# Exploring a minibinder's interface with a MerR-type protein

The target is a bacterial HTH merR-type domain-containing protein.

Target sequence: MRHVRISKDGMMKPVMIGQLASETSTKVTTIRFYESIGLLRSAPRTASGRRTYDASDIERLHFIRNGRRLGFSVDEIRSLMGLAQNPDQDCGAASAIAAQHLKDVEERLAQLAVLRDELAMLSQSCTKARMADCRIMKAIGKGHPQADQ

Starting binder: GLEEFRKKYAEAAKKYPKAHKDFVEAIEQGGESFKEPAKDLGGFIQLLEIMLGSLKEDLEEDLSGERREEVEEYIEFLEAIIKAYYQ

All structures and binding effects here are predictions from computer-modelled interfaces, not measurements.

## Helices 4 and 5 and their neighbours

Do I27T, L55M and E70I reduce the binder's affinity for the target? Yes, predicted affinity falls sharply, so the starting design remains the incumbent. In it, binder L55 in helix 4 rests against target T29 and R32, and binder E70 in helix 5 meets target K27. Binder I27 has no lasting contact. The variant cannot be placed reliably, so its contacts are unknown.

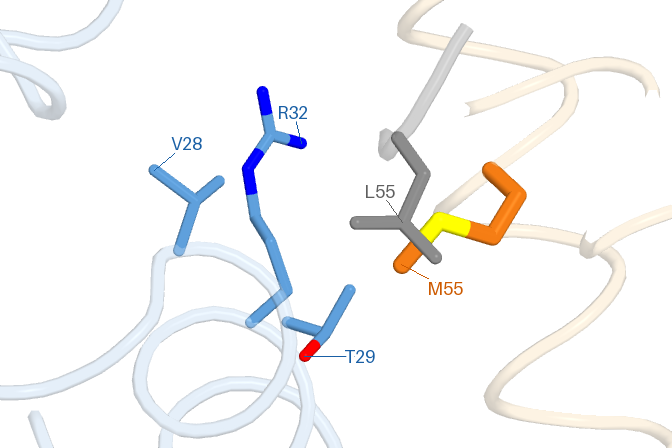
L55M is shown with the old side chain in gray, the new one in orange, and target V28, T29 and R32 in blue. Each close-up shows one of several predicted models, with close polar atoms joined by dashes; the text goes by what most predictions agree on, which may be fewer bonds.

Do A10E, V24A, G30A and Y74Q do anything to binding at all? Yes, they greatly weaken predicted binding, leaving no dependable arrangement. Binder Y74 originally lies against target T29, while binder G30 grazes target V74 and D75. Binder A10 and V24 have no regular partners, so any effect there may act through the fold.

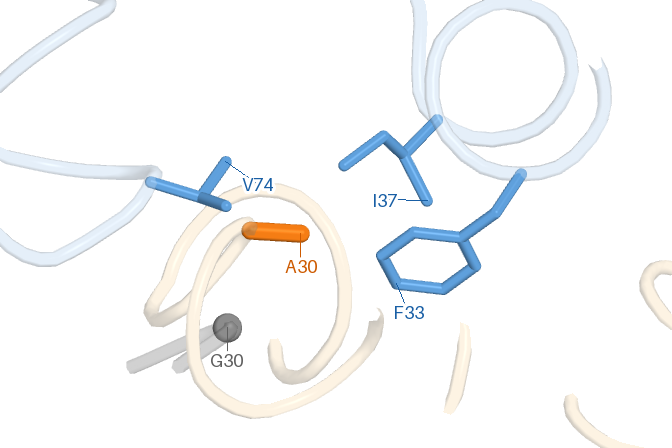
G30A, overlaid on the incumbent, appears beside target F33, I37 and V74.

Were the binder to carry Y9H, D58Y, R67I and E70S, how would it fare? Likely far worse than the incumbent, with no convincing modelled complex. The changes remove the charge that pairs binder D58 with target R32, and shorten binder R67, which reaches target A21 and V28. The lost salt bridge is a plausible cause, but it is not isolated.

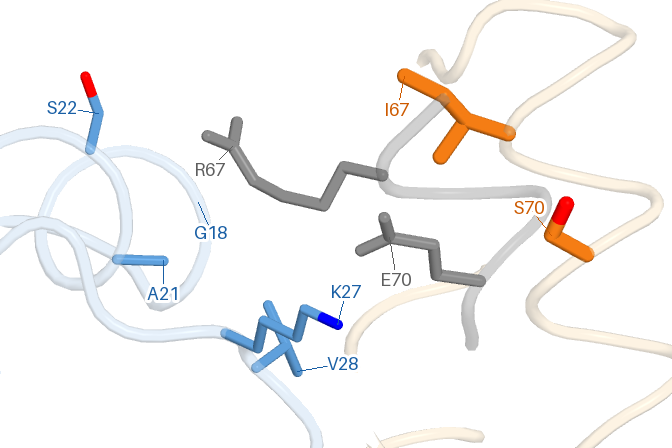
R67I and E70S, overlaid on the incumbent, appear near target A21, K27 and V28.

Do V24A, K35F, S54Y and Y74F reduce affinity? Yes, computed affinity drops. Binder S54 hydrogen-bonds to target R51, whereas tyrosine only leans on target R32 and R51. Binder F74 preserves the contact with target T29, and binder positions 24 and 35 remain unengaged. Binder E32 also loses its backbone hydrogen bond to target D75, so missing polar bonds may explain the decline.

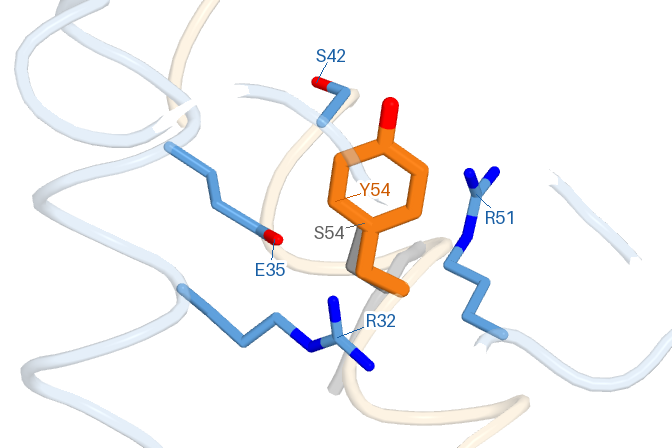
S54Y is shown with target R32, E35, S42 and R51.

Do Q29A, L55A, R67V and V71L affect binding at all? Yes, predicted binding is much weaker. Three changes shorten binder side chains that touch target R68, T29, R32, A21 and V28, while V71L adds bulk beside target V28. A poorer fit is plausible, though there is no trustworthy structure to check.

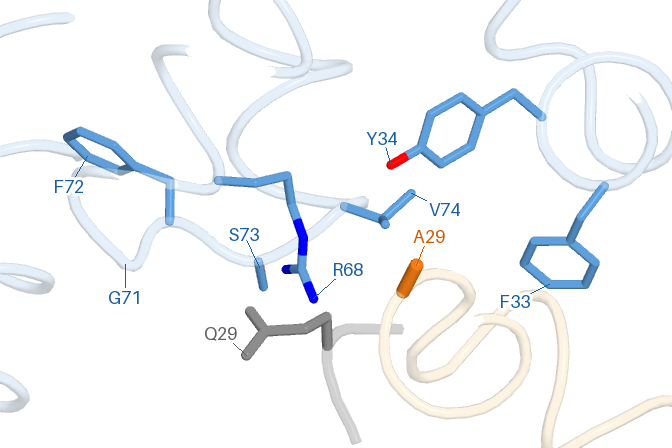
Q29A is shown with target Y34, R68 and V74.

## Helices 2 and 3 and the end of helix 4

Were the binder to carry A26D, S33A and P37V, how would it fare? Far better, by prediction, and this variant becomes the incumbent. In helix 2, binder D26 stays against target F33 and adds a hydrogen bond to target T30. In helix 3, binder A33 gives up serine's hydrogen bond to target R78 but keeps the backbone bond to target D75. Both it and binder V37 now touch target I37, while binder Q29 gains a hydrogen bond to target Y34. Covering a nonpolar patch and adding polar bonds around it probably helps, though no single change can take the credit.

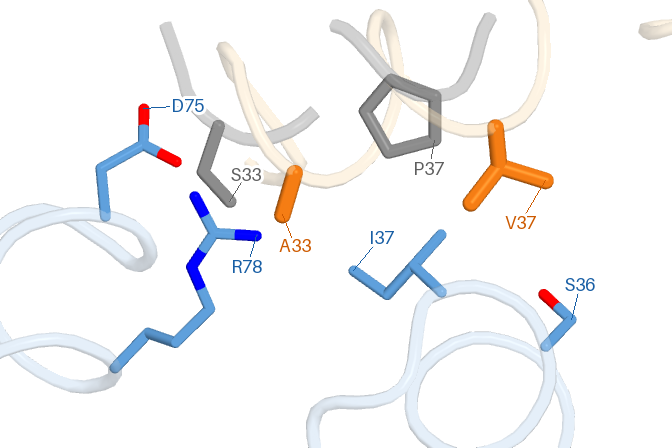
S33A and P37V are shown with target I37, D75 and R78.

Do S54N, E60I and E61H lower affinity? Yes, predicted affinity falls steeply, and the binder sits differently. Binder N54 hydrogen-bonds to target R32 and S36 instead of R51. Binder I60 loses a backbone bond to target R50, and binder H61, in the loop, trades target M16 and R50 for R45 and G49. The new bonds apparently fail to compensate for the old arrangement.

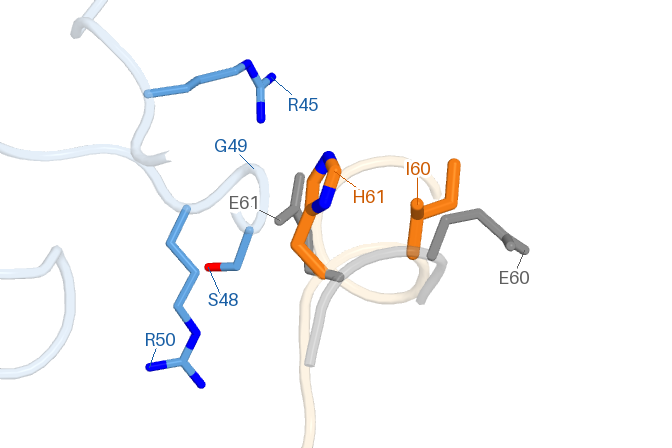
E61H and E60I appear near target R45, G49 and R50, with the old binder overlaid on the new placement.

Do D26P, A33F and E57L do anything to binding? Yes, they weaken it in the model. Binder P26 gains contacts with target Y34 and R68 but loses the hydrogen bond to target T30. Binder F33 meets target F33 in place of I37, D75 and R78, and binder L57 cannot keep glutamate's salt bridge to target R45. The added nonpolar surface seems a poor exchange for these bonds.

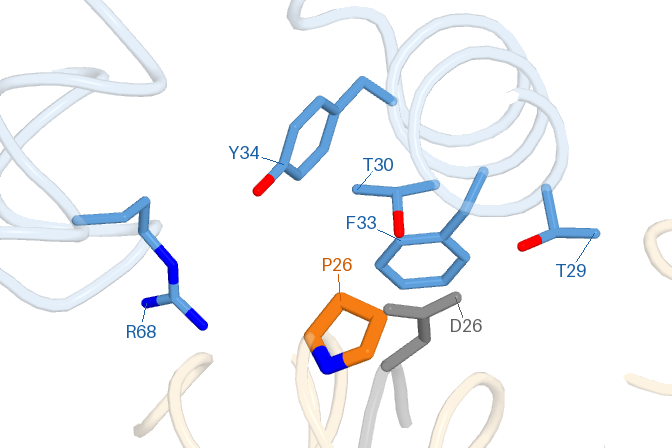
D26P is shown with target T30, F33, Y34 and R68.

How would a binder carrying D26N, L47M and Y74Q fare? Likely far worse than the incumbent, with no reliable placement predicted. The original residues meet target T30 and F33, S36, and T29, respectively. Y74Q has now appeared in two large losses, suggesting, without proving, that the aromatic ring matters.

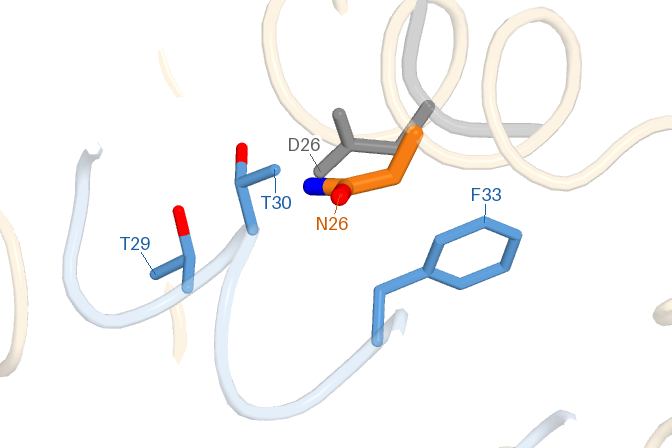
D26N, overlaid on the incumbent, appears beside target T29, T30 and F33.

## Around the target's arginines

Do E57I, R67L, V71M and Y74R reduce affinity? Yes, expected affinity drops greatly, and the variant's placement is uncertain. E57I removes the acid paired with target R45, while the other changes rebuild the helix 5 face that covers target A21, V28 and T29. Either disruption could be responsible.

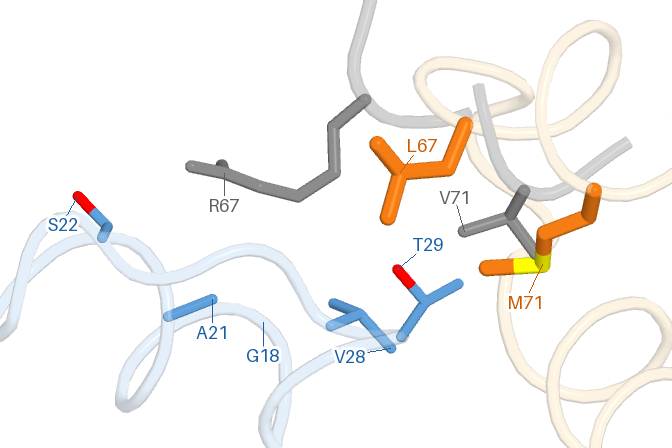
R67L and V71M are shown with target A21, V28 and T29.

Do D26P, Q29L and E57Q alter binding at all? Yes, predicted binding weakens. Proline again loses the hydrogen bond to target T30, and binder L29 touches target R68 without glutamine's bonds to target Y34 and R68. Binder Q57 replaces the salt bridge to target R45 with a hydrogen bond. Backbone bonds to target D75 also disappear, so a thinner polar network is the likely cost.

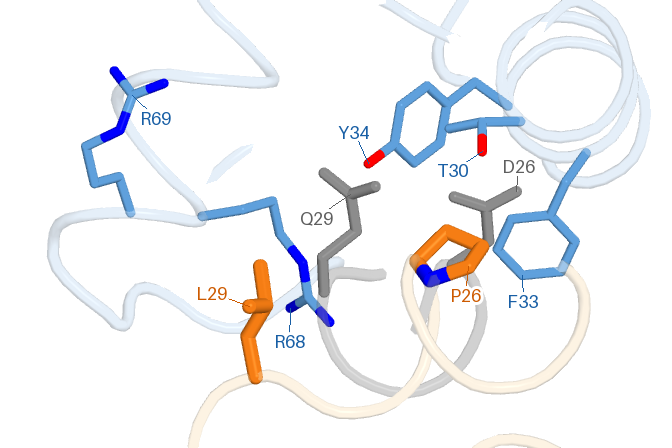
D26P and Q29L appear near target T30, Y34 and R68, with the old binder overlaid on the new placement.

Were the binder to carry V37S, S54Y and D58A, how would it compare? It is predicted to fare far worse than the incumbent, with no clear way of docking. Serine offers less nonpolar surface to target I37, tyrosine replaces a hydrogen-bond partner of target R51, and alanine cannot form a salt bridge with target R32. All three may contribute.

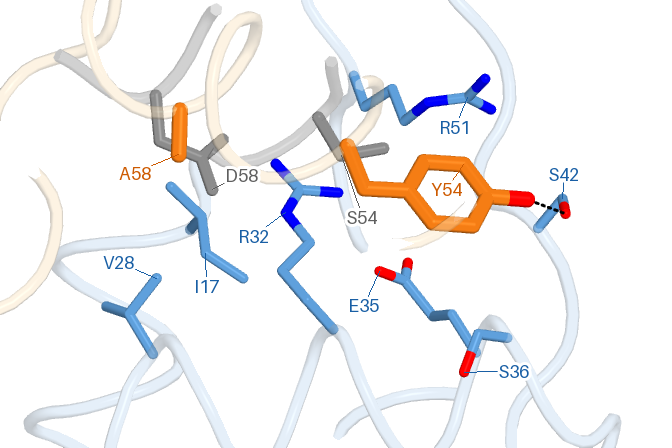
S54Y and D58A are shown with target I17, R32 and R51.

Do D58Q, E60W and E70D cost affinity? Yes, computed affinity falls a long way. In the incumbent, these binder positions meet target I17 and R32, R50, and K27, respectively. The new contacts cannot be established, but glutamine lacks aspartate's charge, again hinting that target R32 favors an acidic partner.

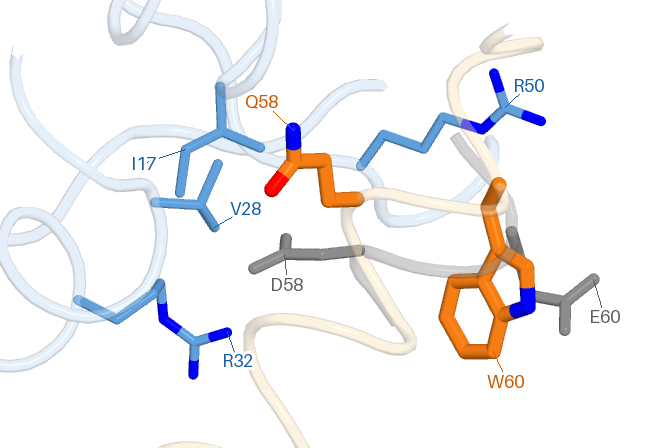
D58Q and E60W are shown with target I17, R32 and R50.

## Along the target helix bearing R32 and E35

Do S54K, D62K, R67Q and I75V do anything to binding? Yes, they strengthen predicted binding, and all four pass into the new incumbent. Binder K54 exchanges a hydrogen bond to target R51 for a salt bridge with target E35 and a hydrogen bond to target S42, despite lying near positive target R32 and R51. Binder Q67 stays against target V28 and adds hydrogen bonds to target S22 and the G18 backbone. Binder K62 only brushes target G18, and binder V75 has no steady partner, so positions 54 and 67 seem the likelier contributors, though neither is tested alone.

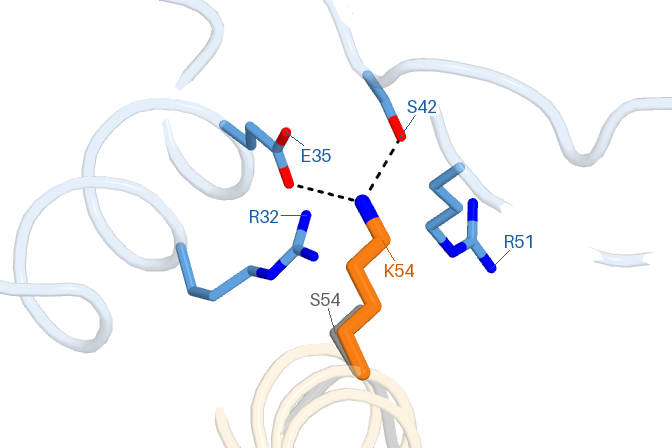
S54K is shown with target R32, E35, S42 and R51.

How would the binder fare with D22N, D26A and M51V? Worse than the incumbent, the prediction suggests. Binder N22 still touches target K27 but loses the salt bridge, and binder A26 keeps target F33 but loses target T30. Binder M51 spans target R32, F33 and S36, whereas the shorter valine scarcely reaches that surface. Each loss could matter.

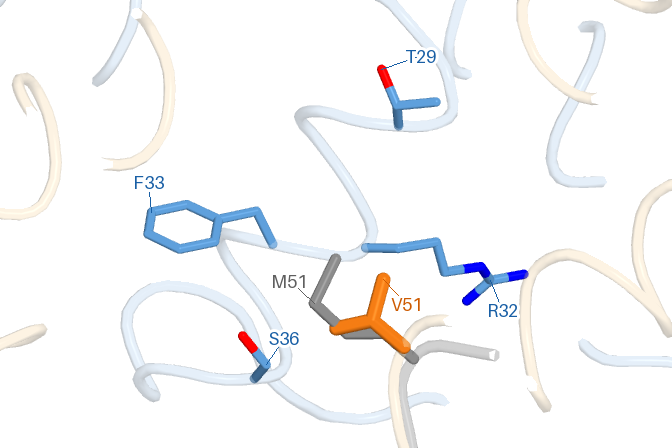
M51V is shown with target R32, F33 and S36.

Do E36I, L47N and D58S reduce affinity? Yes, predicted affinity declines sharply. Binder I36 loses glutamate's salt bridge to target R78, and binder N47 loses hold of target S36. Binder S58 hydrogen-bonds to target R32 but lacks both the charge pairing and the contacts with target I17 and V28, probably making it a weak substitute.

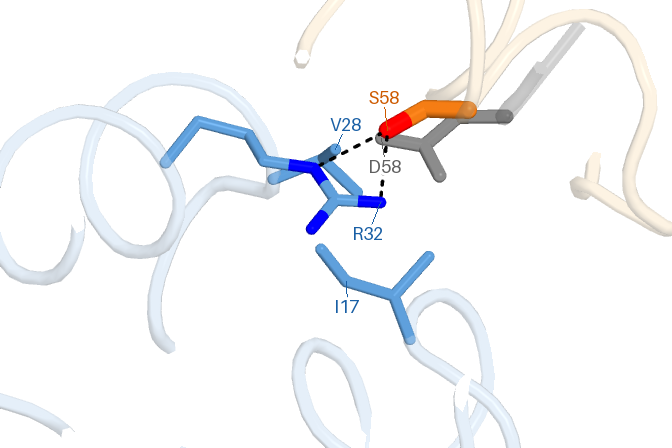
D58S is shown with target I17, V28 and R32.

## The whole interface

The best design carries A26D, S33A, P37V, S54K, D62K, R67Q and I75V. It is predicted to bind far better than the start, through a confidently modelled interface.

Final binder: GLEEFRKKYAEAAKKYPKAHKDFVEDIEQGGEAFKEVAKDLGGFIQLLEIMLGKLKEDLEEKLSGEQREEVEEYVEFLEAIIKAYYQ

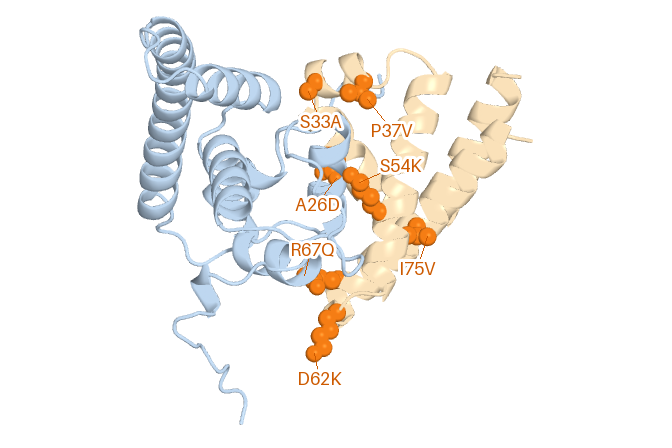
The final complex shows the target in pale blue, the binder in pale orange, and side chains that differ from the start as orange spheres.

What does this target want from a binder? Because changes always come in groups, individual preferences are inferences. The predictions favor acids at binder positions 22, 36, 57 and 58, facing target K27, R78, R45 and R32, respectively. Every variant replacing binder D58 fares far worse.

They also favor compact nonpolar residues at binder 33 and 37, joining binder F34 against target I37. Binder L47, M51, L55, V71 and Y74 supply larger or branched surfaces along the target helix from V28 to S36. Around these, binder D26, Q29 and Q67 provide hydrogen bonds, and binder K54 reaches target E35.

The predictions argue against neutralizing those acids, shrinking binder 51 or 55, or removing the ring at 74. They likewise disfavor variants with proline at binder 26, tyrosine or asparagine at 54, or nonpolar side chains at 29 and 67.